Q: The target is an SCP-2 sterol transfer family protein from Acidimicrobiales, possibly just one domain of it.

Target sequence: MLASSAAWGRAEPIERPDMAHEFFSDDWIAAVESMRDEAPEPNDVVKDVVINLVVTDTPFGERHAHLAGGLLEQGLDDGAPTTMTMPYDAARLLFIDQDQQATTQAFLTGRIKVTGDMMVLMKLQTAPPPTAEQAAFQERIKALTI

Starting minibinder sequence: NENESNFFVFSIKILKMLIKLQKVIERIRKRASSDGGDDDKVEALIKILKKLAKEDPEEFEEFLDELEEELEED

A: All structures and binding effects here are computational predictions, with no experimental measurement behind them.

Q: The first trial is E4F, at a binder loop glutamate with no steady target contact. Is it predicted to let the binder engage the target more strongly?

A: No, about as strongly. Phe4 lies against target Pro40, but a contact made from a presumably mobile tail may be worth little. The starting design remains the current lead.

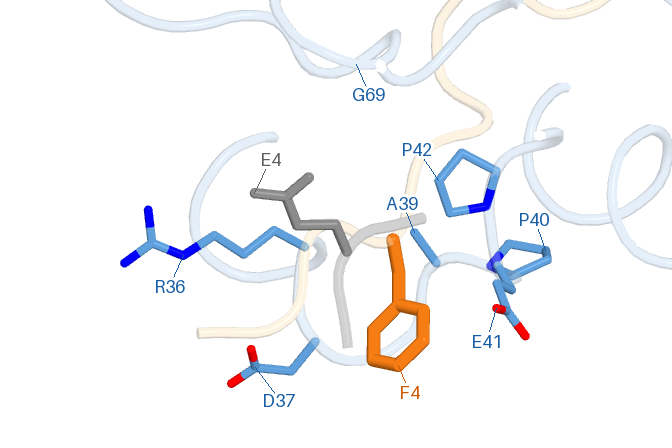
E4F near target Pro40, Glu41 and Pro42, with the old side chain gray, the new one orange and target residues blue. Dashes in these pictures mark polar contacts in a single prediction; the text goes by what most predictions agree on, which may be fewer bonds.

Q: In V9T+K16A, loop residue Val9 starts against target Pro130. Lys16, in the binder's first helix, touches target Leu124 and Gln125 and hydrogen bonds to the Gln125 and Ala127 backbone. How does predicted affinity change?

A: It holds steady, and neither edit is kept. Thr9 touches target Pro130 and Gln134. Ala16 retains the packing without the hydrogen bonds, which suggests those bonds are dispensable.

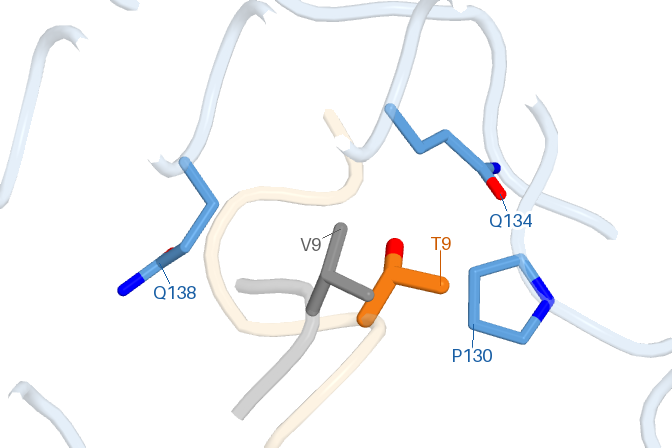
V9T with target Pro130, Gln134 and Gln138.

Q: I14N+K16F changes that lysine along with binder Ile14, which nestles among target Leu94, Gln98, Gln100 and Thr103. Does it push predicted affinity up or down?

A: Down, and the pair is dropped. The variant has no reliable modelled pose, so its contacts are unknown. Asparagine may be too polar for Ile14's site, or phenylalanine too bulky at 16.

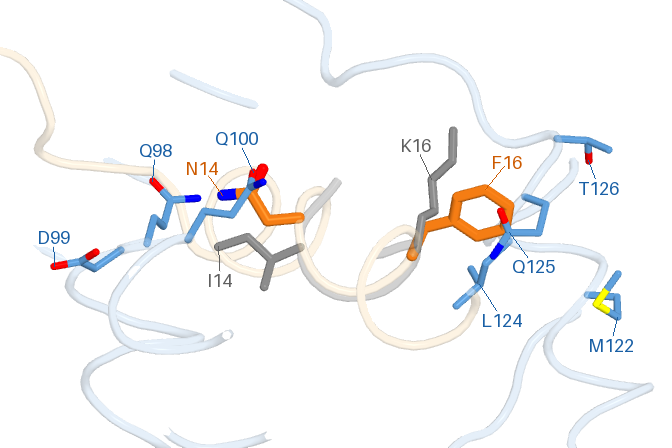
I14N+K16F laid onto the earlier pose, near target Gln98, Gln100, Leu124 and Gln125.

Q: Binder Met17, in the first helix, only grazes target Gln100 and Thr104. With M17L, is the binder predicted to become less sticky toward the target?

A: No, stickier, and this becomes the current lead. Leu17 settles against target Gln100, and binder Lys23 now reaches target Met122. Leucine favors helices and is less flexible than methionine, so it may pack at a smaller cost.

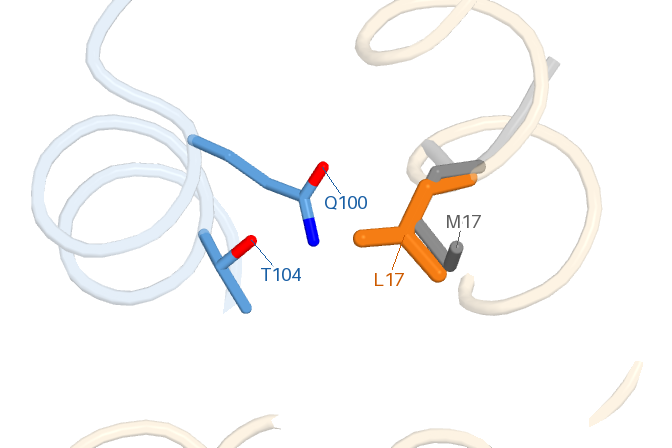
M17L with target Gln100 and Thr104.

Q: Next door, binder Leu18 rests on target Phe107 and Ile112. Is predicted binding preserved in the L18M variant?

A: No, it is greatly reduced, so leucine stays. Met18 touches the same residues, but the pose shifts, and binder Phe10 and Ile19 lose target Phe95 and Leu124, respectively. This hydrophobic site probably needs leucine's branched shape to seat the helix.

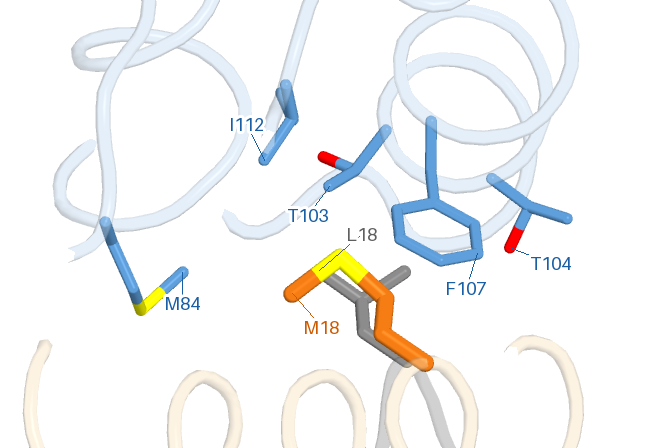
L18M with target Met84, Thr103, Phe107 and Ile112.

Q: In S5D+K50P, loop residue Ser5 has no lasting contact. Lys50, in the binder's second helix, touches target Leu108 and makes a backbone hydrogen bond with Gln105. Should the modelled binder engage more strongly?

A: No, less strongly, and both edits are discarded. Asp5 skims target Pro129 and Pro130, and Pro50 keeps the lysine's contacts, but binder Phe60 leaves target Thr104. Proline may strain the helix, though the aspartate could also contribute.

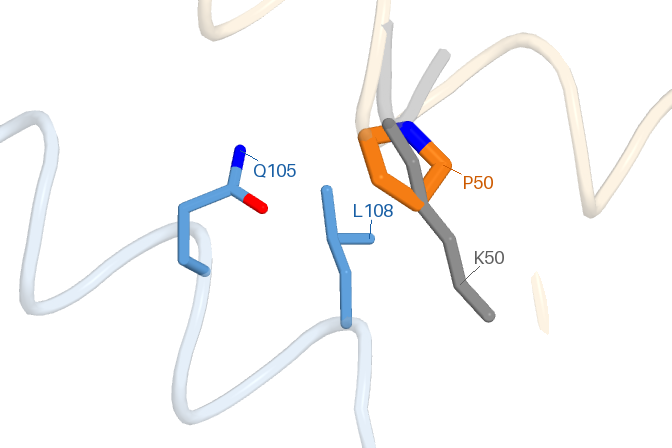
K50P with target Gln105 and Leu108.

Q: Binder Lys13, in the first helix, brushes target Gln100. Describe the change in predicted affinity from K13R.

A: It holds steady, and the edit is not kept. Arg13 hydrogen bonds to target Gln100, perhaps only replacing bonds both side chains could make with water.

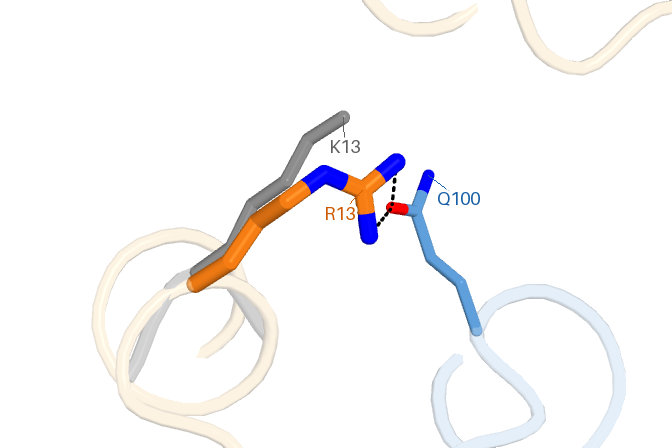
K13R with target Gln100.

Q: Next is S5L+F10Y+K13Y+K16N. Binder Phe10 lies in a loop against target Leu67 and Phe95. Ser5 is free, Lys13 grazes target Gln100, and Lys16 holds the Leu124 to Ala127 stretch. Which way does predicted affinity move?

A: Down, so the current lead stands. The pose shifts, Tyr10 trades its hydrophobic partners for target Gln98, and Asn16 keeps the packing but not the hydrogen bonds. Leu5 stays free and Tyr13 hardly touches. Tyrosine's hydroxyl may suit the greasy site poorly, but no edit is isolated.

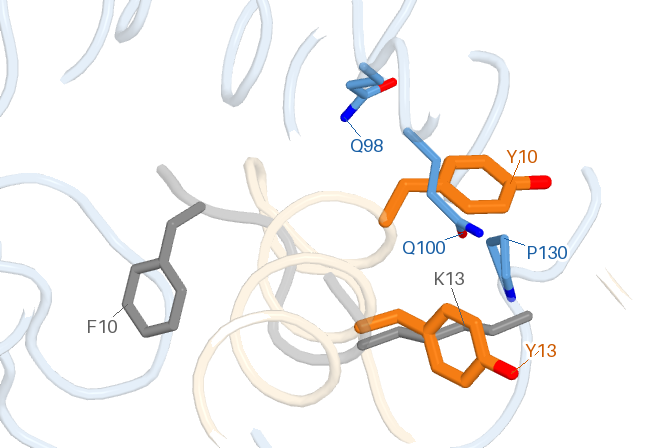
F10Y and K13Y near target Gln98, Gln100 and Pro130, with the old binder laid onto the new pose.

Q: F7K+F10G+I19V+Q22A changes Phe10 and the unengaged loop residue Phe7. In the first helix, Ile19 touches target Leu121, Met122 and Leu124, while Gln22 touches Phe107, Val114 and Met118 and bonds to Val114's backbone. Is the binder predicted to be less sticky?

A: No, equally sticky, and nothing is carried forward. In a shifted pose, Gly10 loses contact, Val19 keeps only target Leu121, and Ala22 only Phe107. Lys7 gains a backbone hydrogen bond with target Gln98 and a salt bridge with Glu139, though it lies near the like-charged Lys142. Gains may offset losses, but Phe10's ring appears dispensable here.

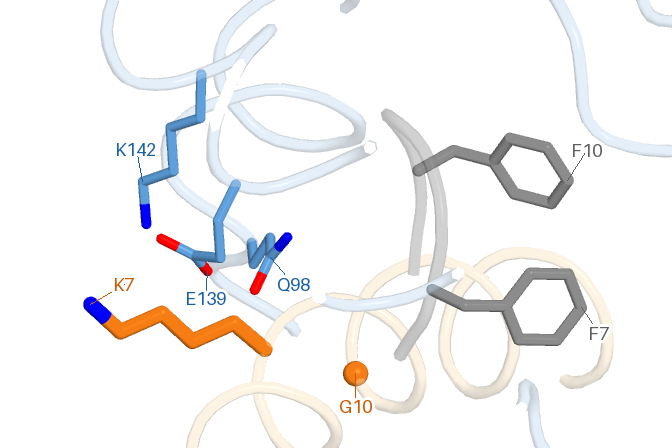
F7K and F10G near target Gln98, Glu139 and Lys142, with the old binder laid onto the new pose.

Q: Binder Lys23, in the first helix, touches target Met122, and Lys50 meets target Gln105 and Leu108. Is predicted binding preserved with K23Y+K50R?

A: Preserved and improved, making this the current lead. Tyr23 lies on target Met122, while Arg50 keeps the old contacts and adds Thr109. An aromatic ring suits methionine and arginine has a longer reach, so either could be responsible.

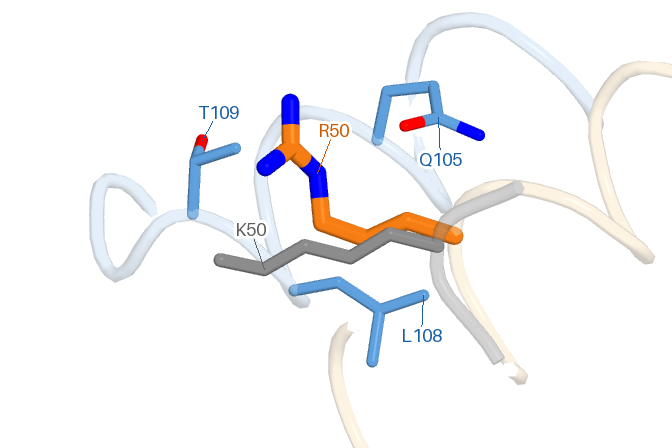
K50R with target Gln105, Leu108 and Thr109.

Q: Binder Ile12, early in the first helix, now scarcely meets target Ala127. Is I12Q expected to strengthen engagement?

A: No, it stays about as strong, and the edit is set aside. Gln12 hydrogen bonds to the backbone of target Pro128, which may only repay the cost of shedding water.

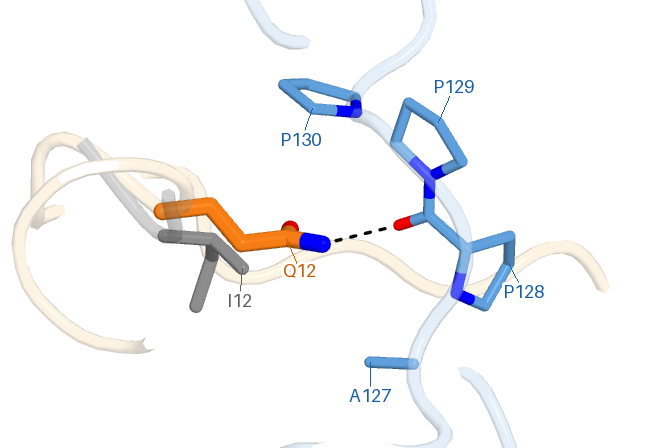
I12Q with the target loop from Ala127 to Pro130.

Q: I12Q+Q22A+S33K+A53L repeats that edit with others. Binder Gln22 sits against target Phe107, Val114 and Met118, Ser33 is unengaged, and Ala53, in the second helix, grazes target Gln101, Thr104 and Gln105. What happens to predicted affinity?

A: It rises, and all four edits enter the current lead. Leu53 packs against those target residues and makes a backbone hydrogen bond with Gln101. Gln12 again bonds to target Pro128, Ala22 keeps the packing without its hydrogen bond, and Lys33 stays free. Binder Tyr23 spreads onto target Met118 and Met119, although Leu18 and Ile19 lose some contacts. Since I12Q alone changes little, better filling at 53 or extra room for Tyr23 is a plausible cause.

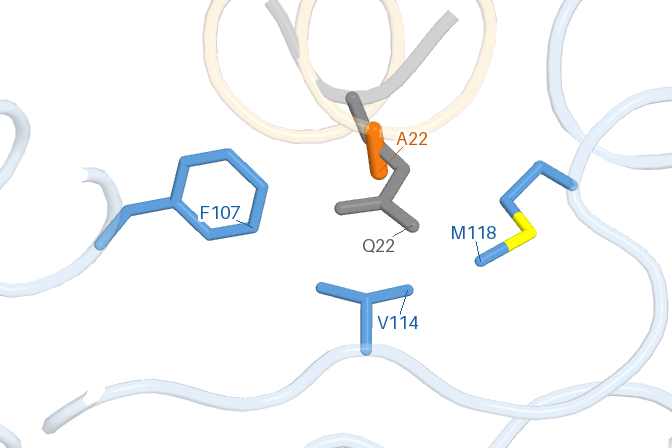
Q22A with target Phe107, Val114 and Met118.

Q: In R50H+E68K, binder Arg50 starts against target Gln105, Leu108 and Thr109, and Glu68, in the third helix, skims target Met122. Is predicted affinity pushed up or down?

A: Neither direction, it seems, and the pair is not adopted. His50 touches only target Gln105, while Lys68 leans on Met122. Either the changes cancel or arginine's reach matters little.

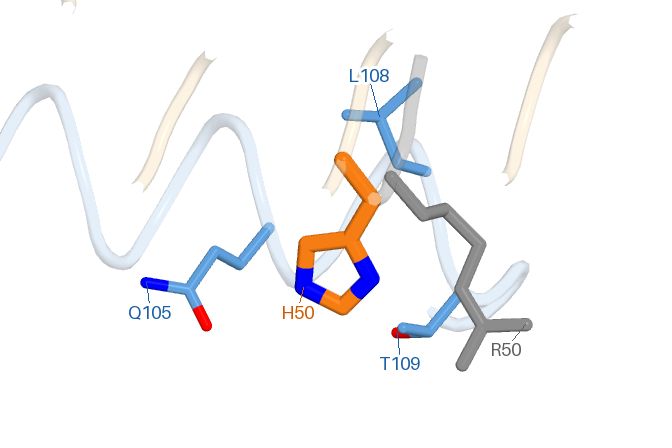
R50H with target Gln105, Leu108 and Thr109.

Q: I19W+L21I+I46V+R50W also changes Arg50. Binder Ile19 touches target Leu121, Leu21 touches Phe107, and Ile46, in the second helix, grazes Leu108. Does the modelled binder become less sticky?

A: Yes, far less sticky, and the set is rejected. Trp19 reaches target Ile51, Leu121 and Leu124, while binder Leu15, Lys20 and Ala22 lose contacts. Trp50 touches target Gln105 and Thr109 without the backbone hydrogen bond; Ile21 and Val46 keep their predecessors' partners. Tryptophan may crowd the interface, and the β-branched Ile21 and Val46 may weaken the helices.

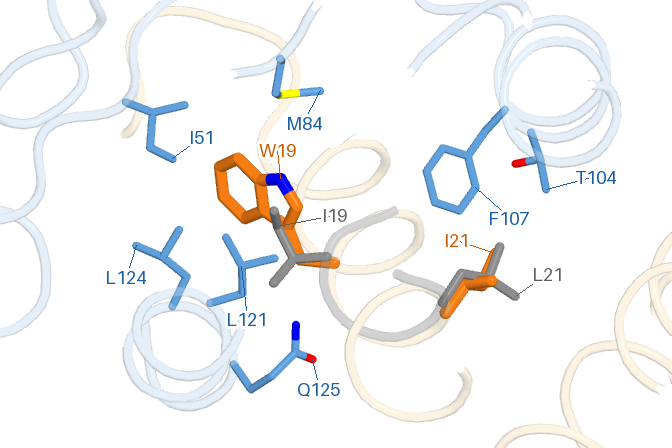
I19W and L21I with target Ile51, Phe107, Leu121 and Leu124.

Q: Consider I14F+Y23E+L49I+L53S. Binder Ile14 occupies the site by target Leu94, Tyr23 covers Met118, Met119 and Met122, Leu49 touches Leu108, and Leu53 meets Gln101, Thr104 and Gln105. Is predicted binding preserved?

A: No, it is sharply reduced, with no dependable pose to inspect, and the current lead stays. Phenylalanine may overfill Ile14's site, glutamate brings charge to a methionine patch, and serine gives up leucine's bulk. These remain guesses, with L49I also in the mix.

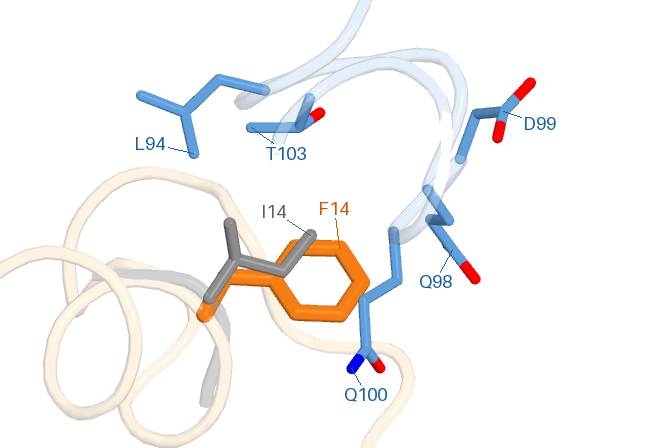
I14F with target Leu94, Gln98, Gln100 and Thr103.

Q: In I19V+E73A, binder Ile19 starts on target Leu121, and Glu73, near the C-terminus, has no steady partner. Is stronger engagement predicted?

A: No, about as strong, so neither is kept. Val19 touches target Leu121 and Met122, and Ala73 remains free. A smaller branched hydrophobe seems sufficient at 19.

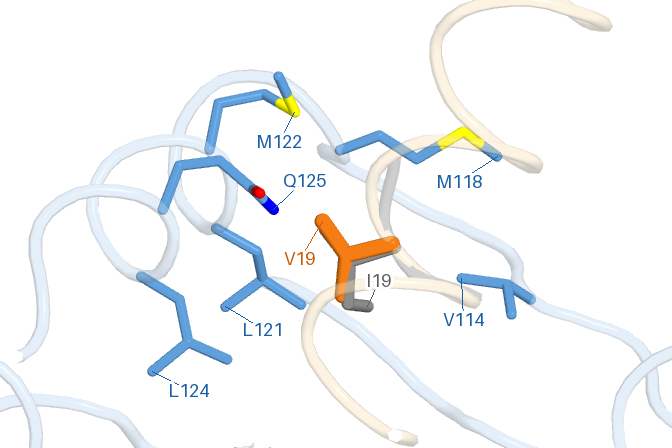
I19V with target Met118, Leu121, Met122 and Leu124.

Q: Binder Glu4 is still unengaged. Describe the change in predicted affinity when E4F is made on the current lead.

A: It holds steady, and glutamate stays. Phe4 now only brushes target Arg36, Leu71 and Glu73, suggesting the ring has no defined site.

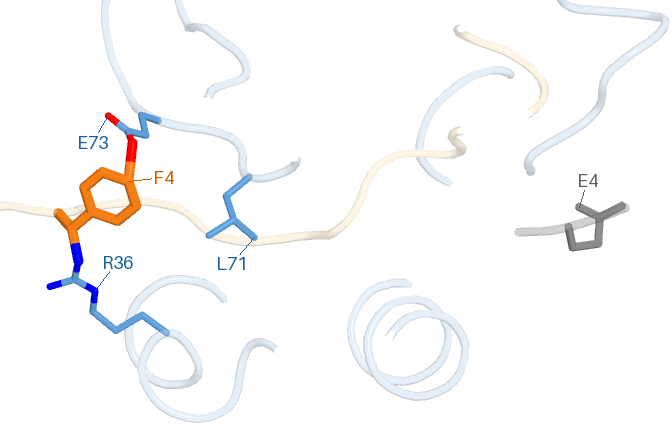
E4F near target Arg36, Leu71 and Glu73, with the old binder laid onto the new pose.

Q: Next is L17H+L21Y+L53R+K54R. Binder Leu17 touches target Gln100, Leu21 touches Phe107, Leu53 meets Gln101, Thr104 and Gln105, and Lys54 grazes Gln101 and Gln105. Does predicted affinity go up or down?

A: Down by a large margin, and all are discarded. His17 adds a hydrogen bond to target Gln100, Tyr21 adds Thr104, and Arg53 adds Leu108 but loses the Gln101 bond; Arg54 still hardly touches. Binder Glu61 loses its bond to target Gln100, and Leu49 leaves Leu108. Burying polar groups in place of leucines may cost more than the new contacts return.

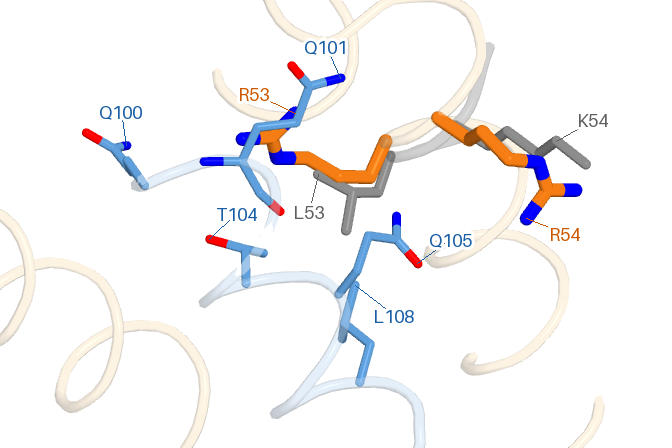
L53R and K54R with target Gln101, Thr104, Gln105 and Leu108.

Q: In E4F+V9A, binder Glu4 is free and Val9 now just skims target Gln138. Is the binder predicted to lose stickiness?

A: No, it is equally sticky, and the current lead is unchanged. Phe4 brushes yet another area, around target Ala39 and Phe137, while Ala9 still skims Gln138. Both positions appear peripheral.

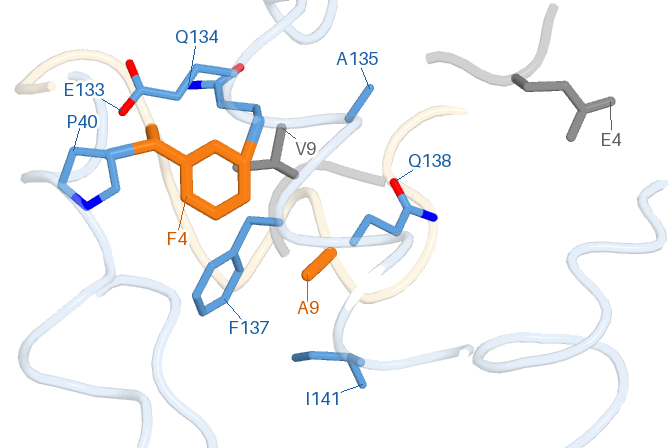
E4F and V9A near target Pro40, Phe137 and Gln138, with the old binder laid onto the new pose.

Q: Which design is best overall?

A: The one carrying I12Q+M17L+Q22A+K23Y+S33K+K50R+A53L. It is predicted to bind far better than the starting design, with a confidently modelled interface.

Final sequence: NENESNFFVFSQKILKLLIKLAYVIERIRKRAKSDGGDDDKVEALIKILRKLLKEDPEEFEEFLDELEEELEED

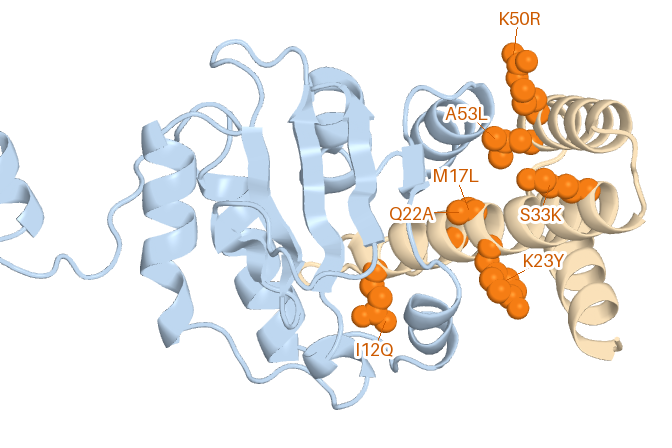
The final complex, with the target pale blue, the binder pale orange and side chains that differ from the start as orange spheres.

Q: What does this target want from a binder?

A: The predictions favor a helix with well-fitted aliphatic side chains: Ile14 by target Leu94, Leu15 by Ile51 and Met84, Leu17 on Gln100, Leu18 and Leu21 on Phe107, and isoleucine or valine at 19 on Leu121. Single edits support leucine over methionine at 17 and especially 18; the rest is inferred from contacts or combined edits.

Around that core, the favored design has alanine at 22, an aromatic at 23 against the target's methionines, and Leu49, Arg50 and Leu53 along the target helix from Gln101 to Thr109. Binder Ser11 and Glu61 hydrogen bond to target Leu94's backbone and Gln100, respectively.

Edits to the N-terminal tail and added hydrogen bonds at 12 or 13 bring little predicted gain. The predictions argue against methionine at 18 and, less certainly, against replacing Ile14 or Leu21, tryptophan at 19, proline or tryptophan at 50, and polar residues at 17 or 53.